Reading a nanobody interface one substitution at a time

The starting design is a nanobody, a single antibody domain with three binding loops called CDR1, CDR2 and CDR3. Its target is a PIN domain-containing protein from the TACK group, and at the outset it has no reliably predicted way of sitting on that protein.

The target sequence is: MSLILIDTNVFLELLLGRKRAEECERLLDLVSKGEIEAVVTHFSVHALEAILKDSEALILLLRNIQYSSGLYVYSTDLTEEEAIAIVSQKMGRDFDDSLQYYVAKKLGAECIVSFDKHFDGLDIPRVEPKHILERTRKR

The starting nanobody is: QLQLVESGGGLVQAGGSLRLSCTASGSWYRMGWFRQGPGKEREFVAYIRRFAGNTYYADSVKGRFTISRDNAKNTLYLQMNSLKSEDTAVYYCAASFYFEVDMVVWGKGTRVTVSS

Computed backbone of the complex, before any changes:
């Protein structure tokens, strides 16, 4: 079973009830049941915490992340973040995107699941939740 | 651990209204109503997500039923208007927790009988 990295905007699409919420929900359901193994960065979790203003919604989100059988949270340390900042500067990429990419590479994720096309052109493919769902259904 | 307790069922004449309630003992991700009529399979009625409050209704009840919630009481409501005899069923409150699409906790049900 290959690992995927789930970017912040996949969670946001669902939590804010946006157009692609259903495919994000279906992906997260498979992850919650352990049918797909995924990583989310603690950076993404903090971004979600900053956006959700309802304390009860936030508690529910954090419980969902903790109790999803296939979901792992990876926290970068300061040594890693210094290295990420250096690479970000050299490549001219946003620090936030560079952090997600670093974690995906470190943990051997097969892809980054994101709606953000800034991840296109890296040596790890960017896919959208529907592409994972299509793959899982056919295989 | 999560428990769902329905109330509000009863006997009502066709064209009438009834409000069902479901109180949850804890956190939930999706919560909604299903019903099972005599000799029929259980069918979806309506649900609401905890996040953003998106609602969804079965076609058979759109425009007649309204799902809502009271966060302070952790209570879900189903307002049923313009009731028809085919709405006669046991109505079940159901919930999921975590990012789950399937309902995993069910109440005992409350009976609604719509008479002519």
């Amino acid at each position: 079973m290959s690992l995927i990295l789930i970017d912040t905007n996949v969670f946001l699409e669902l939590l804010l009830g946006r157009k692609r919420a259903e495919e994000c929900e279906r992906l997260l359901d498979l992850v919650s049941k352990g049918e797909i193994e995924a990583v989310v960065t603690h950076f993404s979790v903090h971004a979600l915490e900053a956006i959700l203003k309802d304390s009860e919604a936030l508690i529910l989100l954090l419980r969902n992340i903790q109790y999803s059988s296939g979901l792992y949270v990876y926290s970068t340390d300061l040594t890693e973040e210094e290295a990420i900042a250096i690479v970000s500067q050299k490549m001219g990429r946003d620090f936030d995107d560079s952090l997600q990419y670093y974690v995906a590479k470190k943990l051997g994720a097969e892809c980054i699941v994101s709606f953000d096309k800034h991840f296109d052109g890296l040596d790890i493919p960017r896919v959208e939740p529907k592409h994972i769902l299509e793959r899982t259904r056919k295989r | 651990q999560l428990q769902l307790v329905e109330s509000g069922g009863g006997l009502v004449q066709a064209g009438g209204s009834l409000r069902l309630s479901c109180t949850a003992s804890g956190s939930w991700y999706r919560m909604g109503w299903f019903r099972q009529g005599p000799g029929k399979e259980r069918e979806f009625v309506a649900y609401i997500r905890r996040f953003a409050g998106n609602t969804y209704y079965a076609d058979s009840v759109k425009g007649r039923f309204t799902i809502s919630r009271d966060n302070a009481k952790n209570t879900l409501y189903l307002q049923m208007n313009s009731l028809k005899s085919e709405d006669t069923a046991v109505y079940y409150c159901a919930a999921s927790f975590y990012f789950e699409v399937d309902m995993v906790v069910w109440g005992k049900g409350t009976r609604v009988t719509v008479s002519s």

All structures and binding effects described here are computed, not measured. Residues are numbered sequentially along each chain, not by an antibody scheme. Each mutant is built on the running best and compared with it, and only improvements are carried forward.

Problem: What does R30K, a swap of one positive side chain for another in the nanobody's CDR1, do?

Solution: It is favored by the calculation and becomes the running best. The nanobody now takes a defined position, with Lys30 forming a salt bridge to the target's Glu25. Arginine carries the same charge, so the advantage may lie in how the slimmer lysine fits.

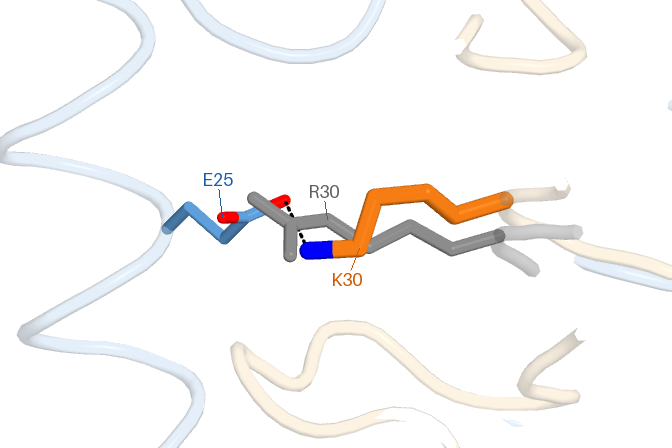
R30K beside target Glu25, with the old side chain in gray, the new one in orange and the target in blue. Here and below, any dashes link polar atoms that lie close in one sampled model; the description keeps to bonds found in a majority of the models.

Problem: How does R49F, which puts an aromatic ring in CDR2, fare?

Solution: The substitution is predicted to be deleterious. Arg49 rests against target Leu14 and makes a second salt bridge to Glu25. Phenylalanine cannot pair with that charge, and the mutant has no dependable placement.

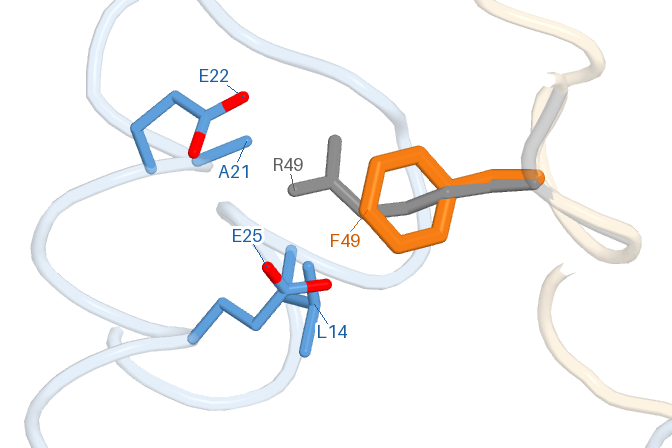
R49F laid onto the earlier design's pose, near target Leu14, Ala21, Glu22 and Glu25.

Problem: What about a small polar residue at the same position, R49S?

Solution: The calculation strongly disfavors it. Serine is probably too short to reach either of arginine's partners on the target, Leu14 and Glu25, and the nanobody's position becomes uncertain.

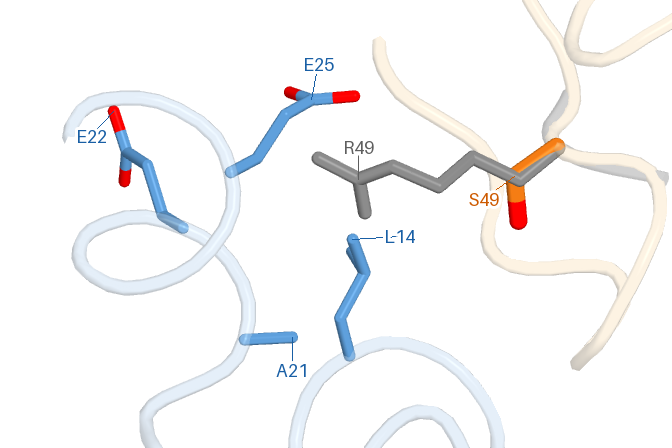
R49S with target Leu14, Ala21, Glu22 and Glu25.

Problem: And what happens with the largest side chain, in R49W?

Solution: This one is predicted to be neutral, so Arg49 stays. Trp49 gives up the salt bridge and the Leu14 contact, and lies against target Gly17 and Ala21 instead. Its broad ring may recover through packing what is lost in charge pairing.

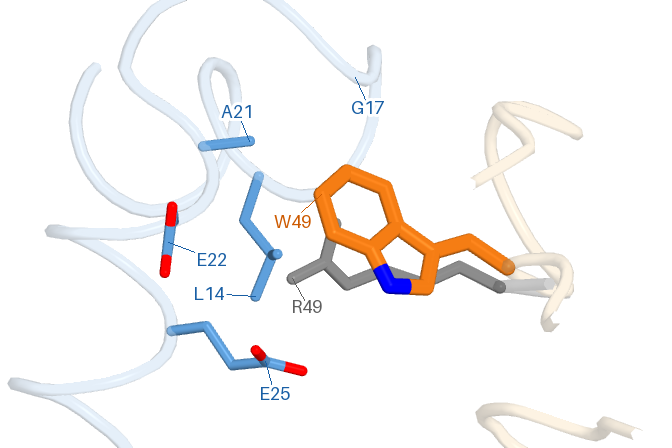
R49W among target Leu14, Gly17, Ala21, Glu22 and Glu25.

Problem: What is the effect of Y56E, which adds an acid on the strand leaving CDR2?

Solution: The calculation is indifferent to it. Tyr56 only grazes target Glu22, and Glu56 finds no lasting partner, which suggests a peripheral position. The nanobody's Tyr29 picks up packing with target Leu14, but the running best is unchanged.

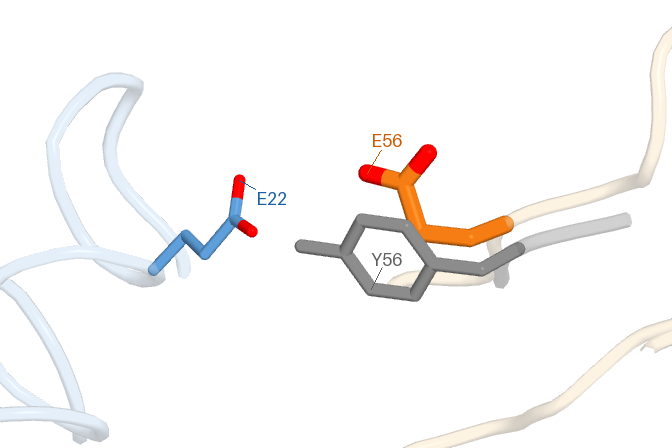
Y56E next to target Glu22.

Problem: How does the design respond to E100N, which removes a negative charge from CDR3?

Solution: The predicted effect is neutral, and the mutant is set aside. Glu100 brushes the target's Glu25 and Asp29, whereas Asn100 hydrogen-bonds to Asp29, and binder Tyr29 again gains contact with Leu14. Trading like charges for a hydrogen bond looks helpful, and the contacts do not explain why no benefit appears.

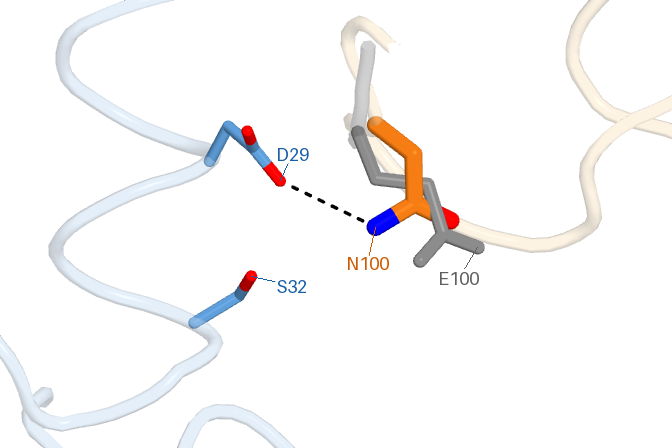
E100N with target Asp29 and Ser32.

Problem: What comes of R49K, which keeps the positive charge in CDR2?

Solution: It is disfavored by the calculation. The arrangement in which Arg49 meets target Leu14 and Glu25 gives way to an uncertain one. Charge alone seems insufficient here, and arginine's longer reach and flat tip may matter. The same swap is favored at position 30, so even a conservative substitution depends on its surroundings.

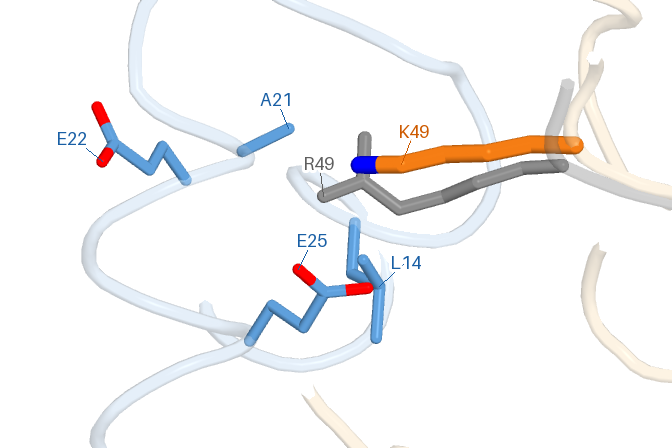
R49K near target Leu14, Ala21, Glu22 and Glu25.

Problem: What does reversing the neighboring charge with R50E do?

Solution: It is predicted to be neutral and is not kept. Arg50 forms a salt bridge with target Asp54 and leans on Leu60, while Glu50 holds on to nothing. Elsewhere, binder Tyr29 moves from Glu25 to Leu14, Phe97 packs against Leu60, and Arg49 leaves Leu14. These gains and losses may roughly cancel.

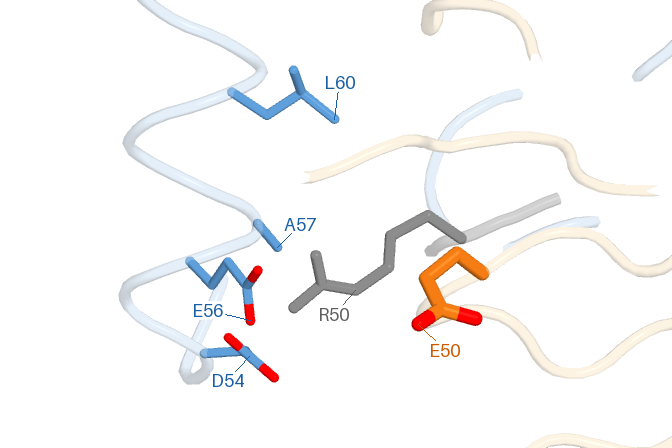
R50E with target Asp54, Glu56, Ala57 and Leu60.

Problem: How does S27N, a somewhat larger polar residue in CDR1, compare?

Solution: The calculation sees little difference, and Ser27 remains. The serine makes only glancing contact with target Arg63, and Asn27 instead hydrogen-bonds to the backbone of Glu56. Such a bond may be worth little more than the bonds to water it replaces.

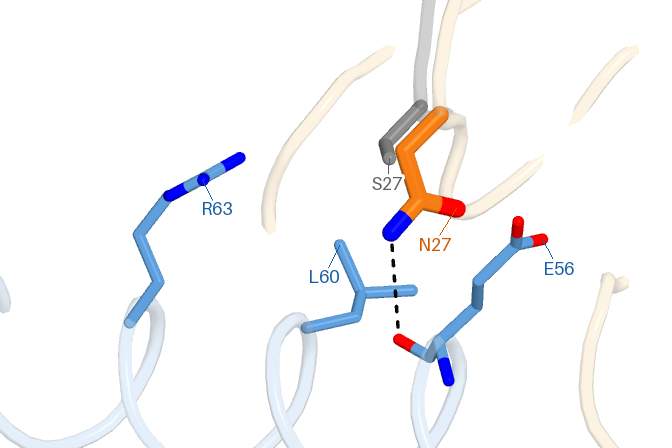
S27N beside target Glu56, Leu60 and Arg63.

Problem: What follows from trimming a CDR3 side chain with V101A?

Solution: A neutral effect is predicted, leaving Val101 in place. Valine sits against target Arg26 and Asp29. Alanine loses that packing but hydrogen-bonds to Asp29 through its backbone, which may make up the difference.

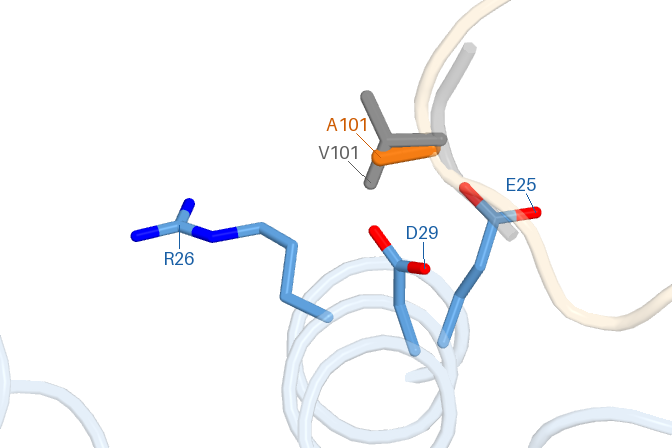
V101A with target Glu25, Arg26 and Asp29.

Problem: How does R49I, a branched hydrophobic residue in CDR2, turn out?

Solution: It is predicted to be strongly deleterious. Isoleucine might seem a match for target Leu14, but the complex no longer has a trustworthy geometry. It cannot make arginine's salt bridge to Glu25, and it probably lacks the breadth to pack as tryptophan does.

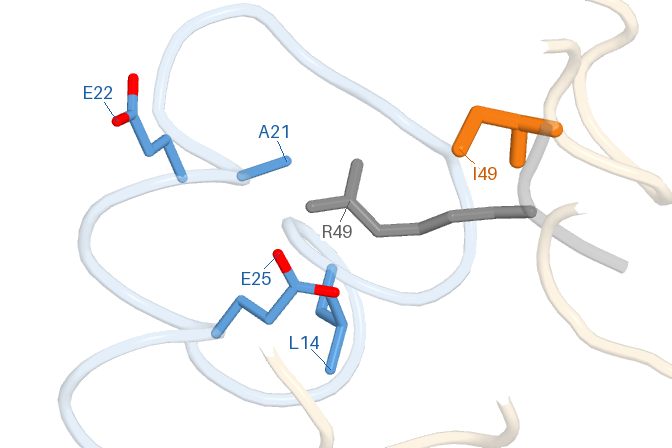
R49I near target Leu14, Ala21, Glu22 and Glu25.

Problem: What happens when F97G removes a CDR3 side chain altogether?

Solution: The calculation strongly favors it, and this mutant becomes the running best. Phe97 only skims target Leu60 and Asn64, and Gly97 keeps just a faint contact with Asn64.

The larger changes lie in other loops. Binder Tyr29 leaves Glu25 and hydrogen-bonds to the target backbone at Leu14 and Leu15, Phe51 gains packing with Asp54, and Arg49 loses its contact with Leu14. Removing a bulky, little-used ring, or adding glycine's flexibility, plausibly lets the nanobody settle differently.

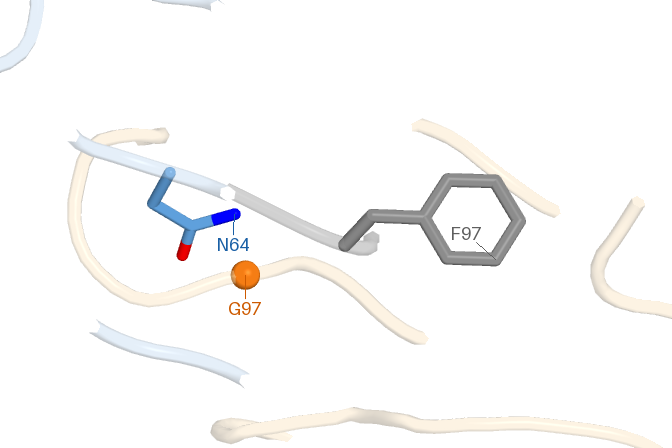
F97G next to target Asn64.

Problem: On this new background, what does W28F, a smaller aromatic in CDR1, do?

Solution: It is strongly disfavored by the calculation. Both rings make only slight contact with target Leu60, so the direct contacts do not explain the result. Binder Ser27 gains a hydrogen bond to Glu56, but Tyr29 loses its bond to the Leu15 backbone, Phe51 leaves Asp54, and Ala52 leaves Leu16. Trp28 may be supporting the shape of the loops that do the binding.

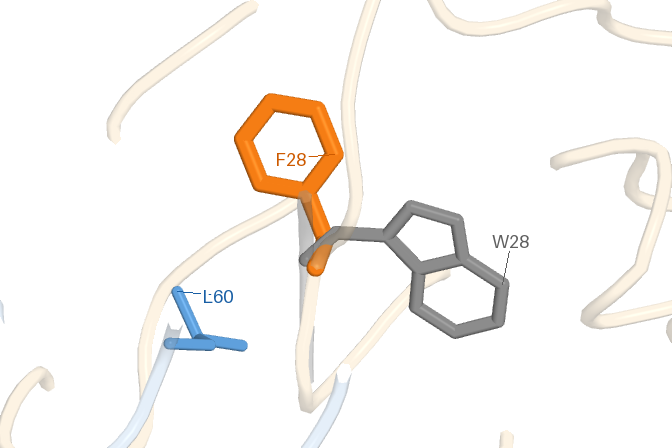
W28F beside target Leu60.

Problem: What is the result of R49H, a small polar ring in CDR2?

Solution: A large deleterious effect is predicted. The salt bridge to target Glu25 disappears, and His49 scarcely reaches Gly17. Binder Tyr29 also loses its bond to the Leu15 backbone, and Asn54 its packing against Gly17. Short and mostly uncharged, histidine seems able to imitate neither arginine nor tryptophan.

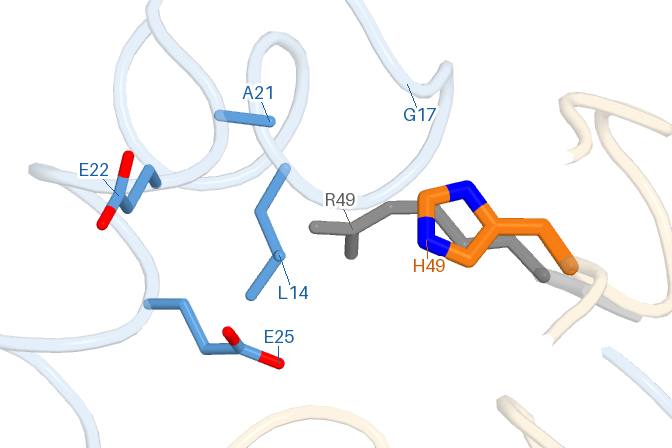
R49H among target Leu14, Gly17, Ala21, Glu22 and Glu25.

Problem: How does F99Y, which adds a hydroxyl to a CDR3 ring, fare?

Solution: The calculation disfavors it by a wide margin. Phe99 nestles among target Phe11, Leu14, Leu28, Asn64 and Ile65, with its backbone hydrogen-bonded to Ser32. With Tyr99, no convincing binding position emerges. This largely hydrophobic pocket probably offers the hydroxyl too little room or no suitable partner.

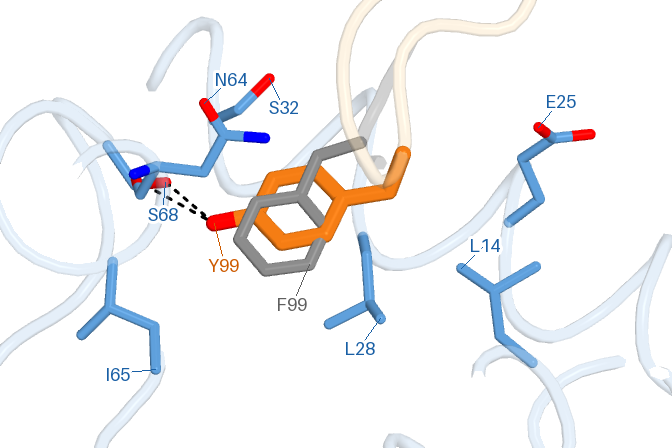
F99Y with target Leu14, Glu25, Leu28, Ser32, Asn64, Ile65 and Ser68.

Problem: What does R50V, a compact uncharged residue in CDR2, bring?

Solution: It is predicted to be beneficial and is carried forward. In the running best, Arg50 pairs with target Glu56, whereas Val50 has no persistent target contact. Binder Ser27 now hydrogen-bonds to Glu56 and packs against it, and the Val101 backbone bonds to Asp29. Removing arginine may free Glu56 for CDR1. The neutral R50E, though tried before F97G, also suggests that a salt bridge from this position is dispensable.

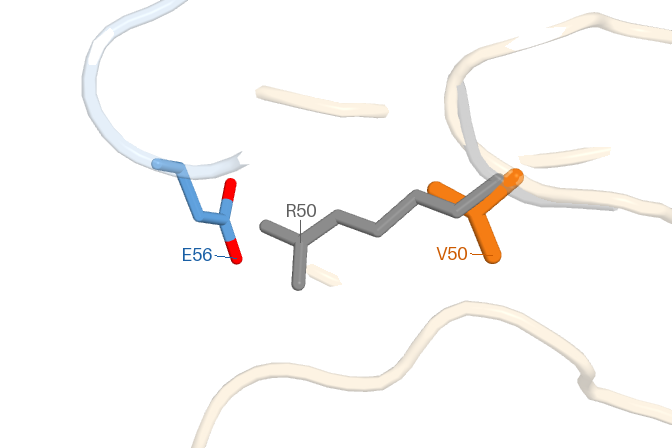
R50V next to target Glu56.

The best design overall is R30K/R50V/F97G, which the calculation strongly favors over the start and places on the target with confidence.

Its sequence is: QLQLVESGGGLVQAGGSLRLSCTASGSWYKMGWFRQGPGKEREFVAYIRVFAGNTYYADSVKGRFTISRDNAKNTLYLQMNSLKSEDTAVYYCAASGYFEVDMVVWGKGTRVTVSS

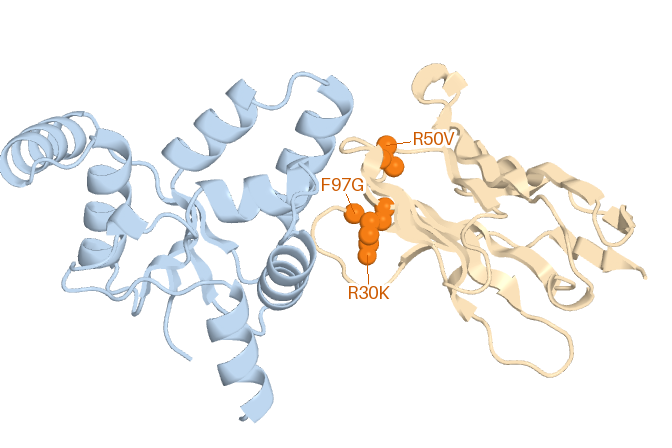
The whole final complex, with the target in pale blue, the nanobody in pale orange and the side chains that differ from the start as orange spheres.

Against this target, the predictions favor an aromatic core flanked by polar contacts. The binder's Phe99 fills the pocket formed by target Phe11, Leu14, Leu28, Leu61, Asn64 and Ile65. Beside it, Tyr98 lies against target Leu15, Leu60, Leu61 and Asn64, and Tyr29 bonds to the backbone of Leu14 and Leu15, although neither tyrosine is tested by substitution. Target Glu25 is best met by two positive side chains, lysine at binder position 30 and arginine at 49, where only tryptophan is a comparable alternative among those tried.

Around this core, the binder's Ser27, Phe51, Ala52, Asn54 and Val101 add further contacts, and positions 27, 56, 100 and 101 each tolerate the substitution tried. The predictions prefer glycine to phenylalanine at 97 and valine to arginine at 50, apparently because these let other residues engage. They argue against adding a hydroxyl to Phe99, replacing Arg49 with a shorter side chain, or shrinking Trp28, however little it seems to touch the target.